Mutational analysis of a minibinder against Propionibacterium flavodoxin

Target, flavodoxin from Propionibacterium: MGNGLVVHFSVHGSTARAARTIASLTGADIVGIRPVVPYDADPRHHGALLARVRRERAAGLRPELVDDIDPAGHDPIFLGHPLRDGAPPMPVCGFLEQHDLSGRRIAPFNTHLGGGDGGTYAMIARLAPGATILEGLPIQSDAAAAGAHQQIAAWLRGVLGVFRTVGEMIVRYG

Starting binder: SELLKQQDEYLEGMSLRNLRNLLRSFEKFYKKMQKNPKATKEDLEMMKQIIDLIKKHIKKKEKEEAEKNG

Folding the sequences together gives this model.
Amino acid sequence: MGNGLVVHFSVHGSTARAARTIASLTGADIVGIRPVVPYDADPRHHGALLARVRRERAAGLRPELVDDIDPAGHDPIFLGHPLRDGAPPMPVCGFLEQHDLSGRRIAPFNTHLGGGDGGTYAMIARLAPGATILEGLPIQSDAAAAGAHQQIAAWLRGVLGVFRTVGEMIVRYG
Amino acid sequence: SELLKQQDEYLEGMSLRNLRNLLRSFEKFYKKMQKNPKATKEDLEMMKQIIDLIKKHIKKKEKEEAEKNG
Repeated sequence: MGNGLVVHFSVHGSTARAARTIASLTGADIVGIRPVVPYDADPRHHGALLARVRRERAAGLRPELVDDIDPAGHDPIFLGHPLRDGAPPMPVCGFLEQHDLSGRRIAPFNTHLGGGDGGTYAMIARLAPGATILEGLPIQSDAAAAGAHQQIAAWLRGVLGVFRTVGEMIVRYG
Repeated sequence: SELLKQQDEYLEGMSLRNLRNLLRSFEKFYKKMQKNPKATKEDLEMMKQIIDLIKKHIKKKEKEEAEKNG
């Protein structure tokens, strides 16, 4: 079935936690998209975070990344991001543009505080032409820890059709 | 069982790196299940069978890689 990889961008940790759960259930490797200039995760500075996000999107600016994440030889790609201002974060857009994902399966997931997927999966599809976009999973951040395990396990059964029994045990005993 | 046959086919397609990651993860979860008083004998046995199946596929791929490198 392949050599899976979880690629995620996270500012406050919710998306990173979901990414770790996916990796634990699938055996996929996991890597974070890390901008050279980190986003400020301090909730006391949330206004400055949003101003940066809006400024970068308005300018079409793809922040420079610390690592050249190489998706070569990996399939499927689980791609995770927080929903910010109705779009995929600019670091995610930069990652997608820097790599040819033709012929790959991309399973998108996102964290949100009520906006669902925000239409971001269609934008991911446009930024990864030739990739097959699998059914995505929007995860509500503020309910995330306990309920996210159950949602992720159910989603992975639907998307990959595997480990139905283990998914049921994680729901029961996790 | 038919469920284990489907899981066997899935594991056959996995990379050795992903199989080793999966084994590590499932062994941790199995230890957690063993400490849970609500875990049934049937669930523990099924999890053990899945772990053994993962180990079988790891050994198979290690042998194949050793033959290619020898």

All structures and outcomes described here were predicted by computation, and none was measured in an experiment.

The first step introduced Y10F+S25T. In helix 1, Y10 had packed against target V162 and F163, while S25 in helix 2 had hydrogen-bonded to the backbone of target S24. Following these mutations, the complex was predicted to be much less stable. No reliable binding pose emerged, so neither mutation could be singled out, and the starting design remained the current lead.

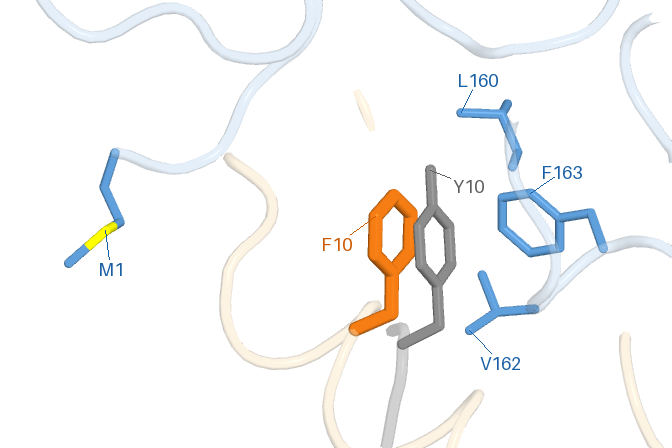
Y10F is shown near target M1, L160, V162 and F163, with the old side chain gray, the new one orange and target residues blue. Here and below, any dashes link polar atoms that lie close in one sampled model; some don't hold up in repeat predictions, and the text doesn't count them.

The second step made Q7Y+F26Y+F29L. Q7 had touched target F163, F26 had lain against target F163 and V166, and F29 against target M169, I170 and Y173. The variant's predicted affinity increased, and it became the current lead. Y7 packed on target V162 and V166, Y26 hydrogen-bonded to the backbone of target L25, and L29 retained target M169 and I170. Binder Y10 also gained a hydrogen bond to the backbone of target T26, although binder G13 and S15 lost theirs to target G2. Aromatic coverage of the valines and new backbone pairing may have helped, but the three contributions could not be separated.

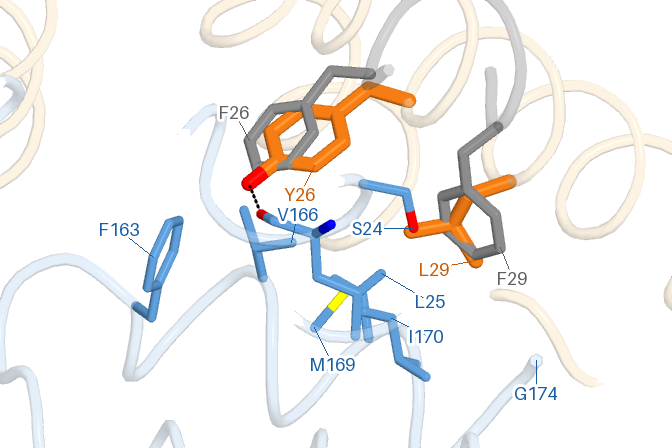
F29L and F26Y are shown with target L25, F163, V166, M169 and I170.

Next, M47Q replaced a helix 3 methionine that had rested on target V166. Carrying it, the binder was predicted to bind more weakly than the current lead, which was retained. Q47 touched target M169 instead, and binder M14 lost contact with target G27. A polar amide may have suited this nonpolar patch less well.

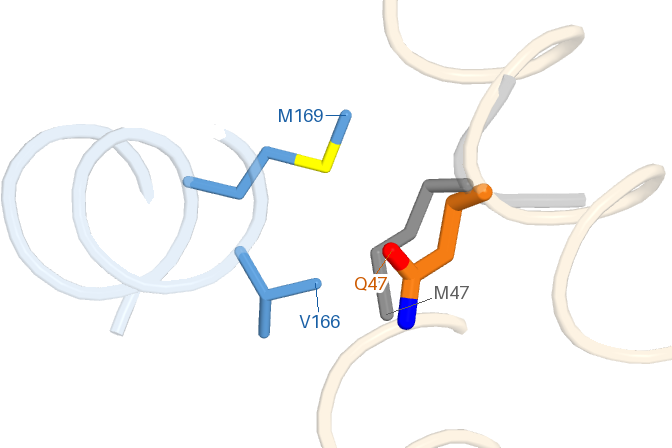
M47Q is shown with target V166 and M169.

Y7E replaced the helix 1 ring that covered target V162 and V166. Predicted binding was greatly weakened, and the mutation was discarded. E7 only grazed target V162, F163 and T165, and binder Y10 lost its hydrogen bond to target T26. The likely cost was the exchange of a broad packing surface for a charge beside hydrophobic residues.

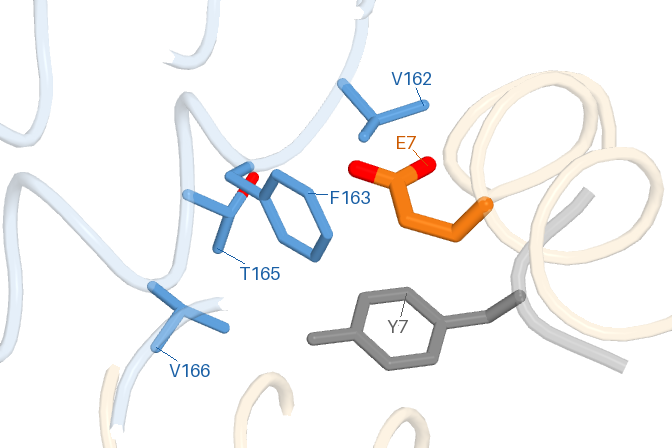
Y7E is shown with target V162, F163, T165 and V166.

The fifth step combined L3F+N18D. L3 had touched target T165, and N18 in helix 2 had hydrogen-bonded to target D29 and the backbone of target G27. The modelled interaction suffered severely, and the pair was dropped. No dependable pose was obtained. Aspartate lacks asparagine's side-chain hydrogen-bond donor and could repel target D29, though L3F may also have contributed.

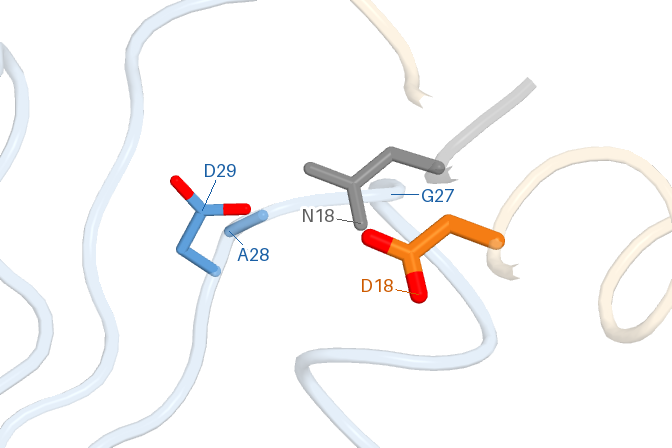
N18D is shown with target G27, A28 and D29.

Y10K+K38T followed. Y10 had contacted target M1, G2, V162, F163 and the T26 backbone, whereas loop residue K38 had scarcely reached target Y173. The prediction was a large regression from the current lead, which stood. K10 hydrogen-bonded to the backbone of target L160 and touched target G161 and V162, while T38 remained marginal. Lysine apparently could not bridge the target segments that the ring had joined, making Y10K the likelier cause.

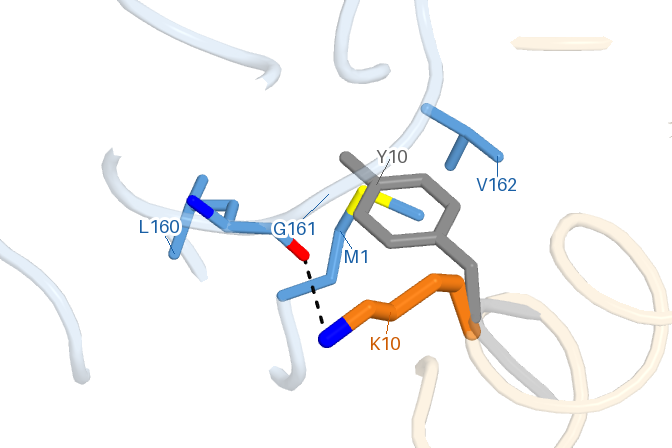
Y10K is shown with target M1, L160, G161 and V162, the old binder being overlaid on the new pose.

The seventh step, M47R, returned to the methionine on target V166. Following this mutation, the computed complex was far less stable, and M47 was kept. The variant had no reliable pose. A long, charged side chain was presumably harder to accommodate at this hydrophobic site than neutral glutamine had been.

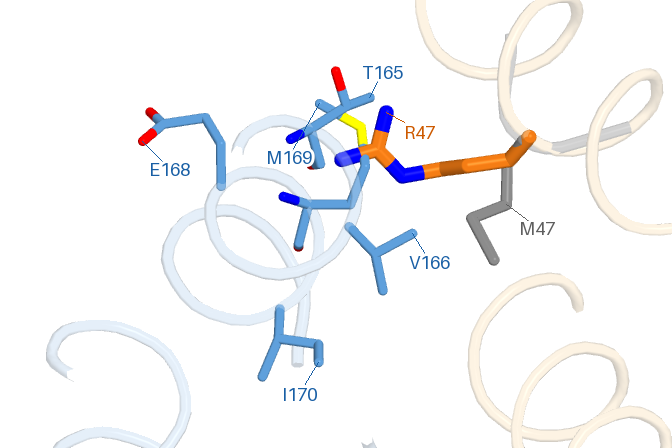
M47R is shown with target T165, V166, E168, M169 and I170, the variant being overlaid on the earlier design's pose.

I51V+I58V shortened two helix 3 residues, neither of which had made persistent contact with the target. Predicted affinity increased, and this variant became the current lead. The valines also stayed clear of the target, and the only gain was packing of binder K32 on target G174. The contacts did not explain the result, although the binder's helices may have settled differently.

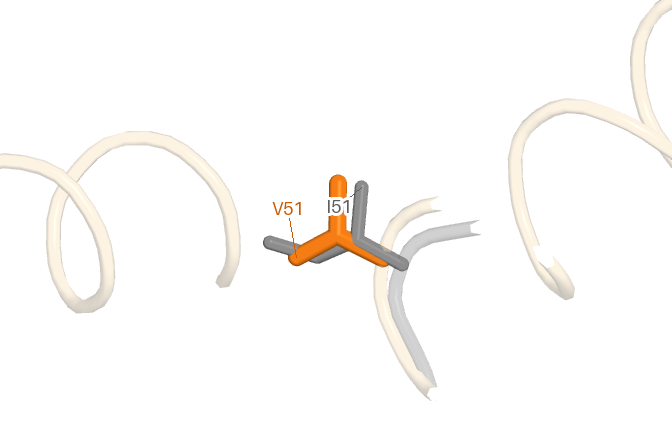
I51V is shown, with no target residue close enough to be drawn.

The ninth step made Y26D+A39S. Y26 had packed on target L25 and V166 and hydrogen-bonded to the L25 backbone, and loop residue A39 had touched target Y173. Carrying both mutations, the binder was expected to bind much more weakly, so neither was kept. S39 still met target Y173, but D26 hardly reached target V166, and binder Y10 and N18 lost hydrogen bonds to the target backbone. Replacing the ring with a short acid was probably the main cost.

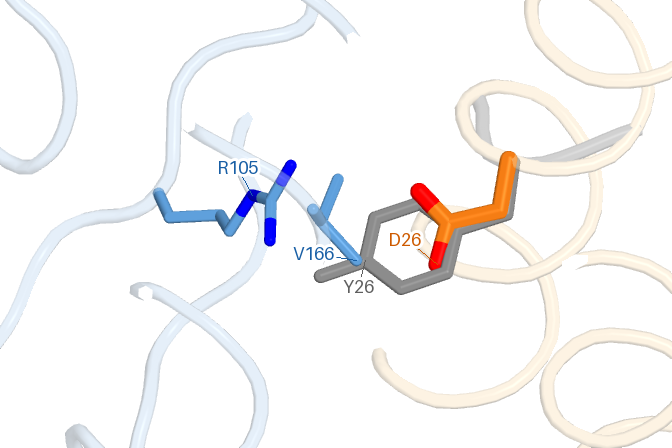
Y26D is shown with target R105 and V166, the old binder being overlaid on the new pose.

S15K+A39W+M47L altered loop residue S15, which had brushed target D29, along with A39 on target Y173 and M47 on target V166. Binding was predicted to be greatly weakened, and the current lead was retained. K15 formed a salt bridge with target D29, W39 packed on target M169 and Y173, and L47 moved to target M169. However, binder Y10, K32 and M33 lost packing on target T26, G174 and M169, respectively. The new contacts may have displaced better ones, but no single mutation could be blamed.

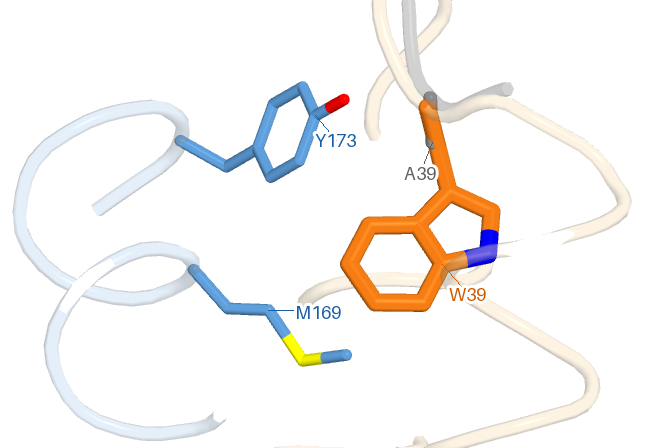
A39W is shown with target M169 and Y173.

The eleventh step changed three loop residues through M14E+N36I+A39R. M14 had lain on target G2 and G27, N36 had grazed target Y173, and A39 had packed against it. The predicted interaction suffered heavily, and the variant was set aside. I36 and R39 both touched target Y173, but E14 made only glancing contacts, and binder N18 lost its hydrogen bond to target D29. A carboxylate may have been a poor partner for the backbone exposed at the glycines, although its effect was not isolated.

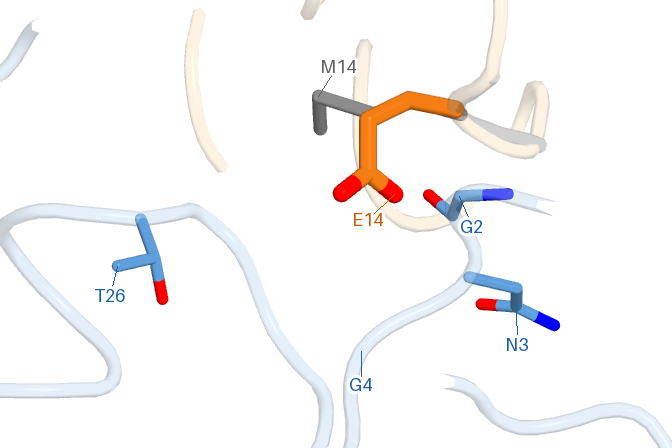
M14E is shown with target G2, N3, G4 and T26, the old binder being overlaid on the new pose.

M14I was then made alone at the same position, over target G2 and G27. It was a predicted improvement and became the current lead. I14 kept both contacts, while binder Y26 gained packing on target I170 and binder L29 on target Y173. Binder L3 shifted from target T165 to R164, and a few contacts around target S24 and L25 were lost. The less flexible, branched side chain may have steadied the loop while keeping the site nonpolar.

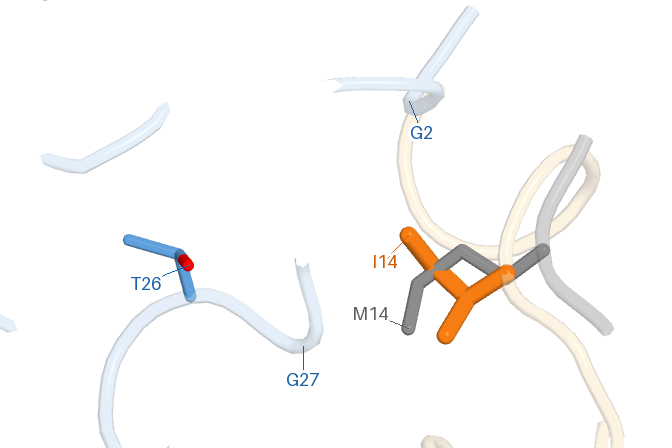
M14I is shown with target G2, T26 and G27.

The thirteenth step introduced E9F+Y10E. E9 had only skimmed target M1, whereas Y10 had packed on target M1, G2, T26, V162 and F163 and hydrogen-bonded to the G2 and T26 backbones. Following these mutations, the complex was predicted to be much less stable, and both were rejected. The pose shifted, F9 found no lasting contact, and E10 made only a hydrogen bond to the backbone of target V162. Losing the tyrosine probably removed an anchor that a neighboring ring could not replace.

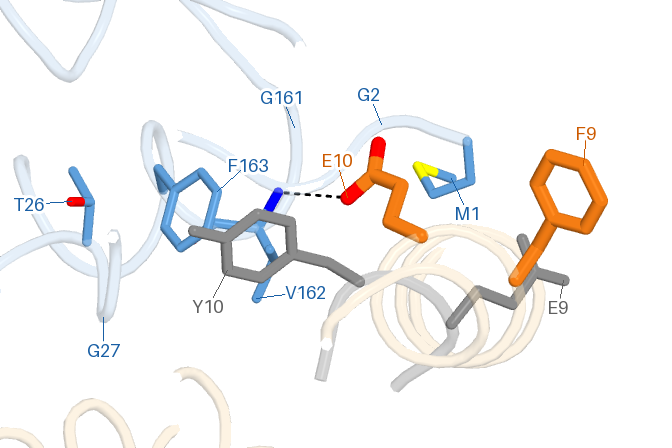
Y10E and E9F are shown with target M1, G2, T26, G27, V162 and F163.

I14V+R17T+L29F came next. I14 had touched target G2 and G27, R17 had lacked a stable partner on the target, and L29 had packed on target M169, I170 and Y173. Predicted affinity roughly matched that of the current lead, which stayed in place. V14 kept only target G27, T17 remained unengaged, and F29 met the same three residues as leucine. Positions 14 and 29 seemed to tolerate similar hydrophobic residues, unless opposing effects cancelled.

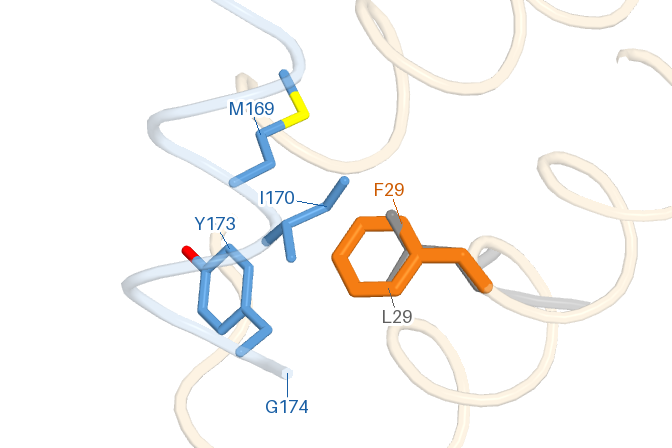
L29F is shown with target M169, I170, Y173 and G174.

The fifteenth step paired L3A+M47Q. In the current lead, L3 had rested on target R164 and M47 on target M169. Carrying the pair, the binder was expected to bind about as well as before, and it was not adopted. A3 and Q47 barely reached target T165 and M169, respectively. Since M47Q had been unfavorable earlier, its cost apparently depended on the surrounding sequence, perhaps because M47 no longer lay on target V166.

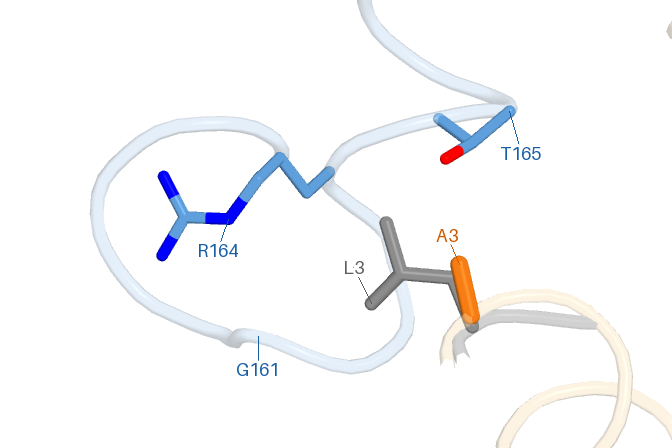
L3A is shown with target G161, R164 and T165.

L3A was then made alone, removing the leucine that touched target R164. Predicted binding was essentially unchanged, and the current lead stood. A3 again only grazed target T165. The contact at this end of helix 1 therefore seemed dispensable, and L3A was unlikely to have masked a large penalty from M47Q.

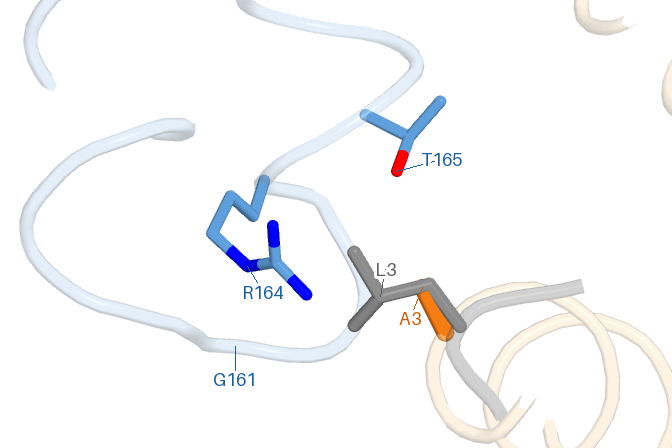
The single mutation L3A is shown with target G161, R164 and T165.

L3A+L19A+M47Q combined the mutations facing target R164 and M169 with one at L19, a helix 2 residue with no sustained target contact. The modelled interaction suffered, and the variant was not kept. A19 also stayed off the target, and A3 and Q47 were marginal, but binder I14, N18 and Y26 lost contacts with target G27, D29 and I170, respectively. Because L3A+M47Q had been neutral, the decline pointed to L19A, which may have loosened the internal packing that positioned these residues.

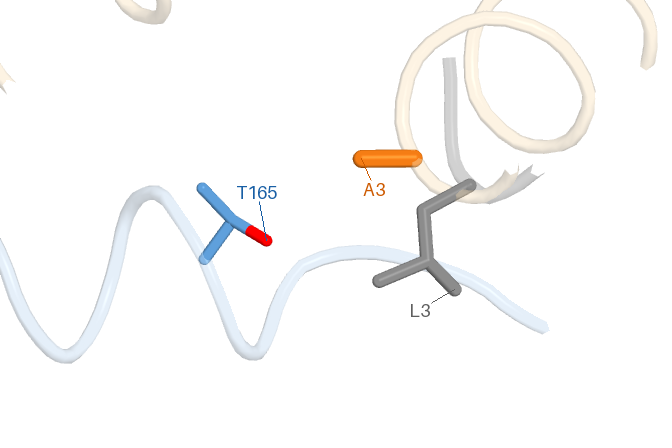
L3A is shown with target T165, the old binder being overlaid on the new pose.

The best design overall carried Q7Y+M14I+F26Y+F29L+I51V+I58V. It was predicted to bind far better than the starting design, with a confidently modelled interface.

Final binder: SELLKQYDEYLEGISLRNLRNLLRSYEKLYKKMQKNPKATKEDLEMMKQIVDLIKKHVKKKEKEEAEKNG

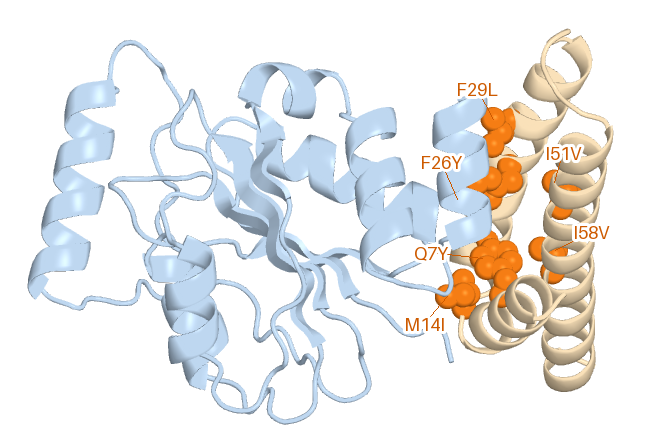
The final complex is shown with the target pale blue, the binder pale orange and the side chains that differ from the start as orange spheres.

Overall, the predictions favored hydrophobic coverage of the target's V162–Y173 segment, together with hydrogen bonds to its L25–G27 backbone. Tyrosine was favored at binder position 7, over target V166, and at positions 10 and 26, where it combined packing with backbone hydrogen bonds. Position 14 suited a nonpolar residue, preferably isoleucine, against target G2 and G27, and asparagine at 18 linked target G27 and D29. Leucine or phenylalanine served at 29, over target M169, I170 and Y173. Binder D43, never mutated, formed a salt bridge with target R172 and a hydrogen bond with target Y173. Away from the interface, the predictions favored L19 and the V51 and V58 pair, while position 3 tolerated alanine.

The predictions disfavored charge at the hydrophobic contacts, most clearly at binder positions 7 and 47 and, from combined mutations, at 10, 14 and 26. Methionine was the safest residue at 47, with glutamine tolerated only in the later background. Variants that put an acid at 18 or replaced the small A39 also fared poorly, although those mutations were never tested alone.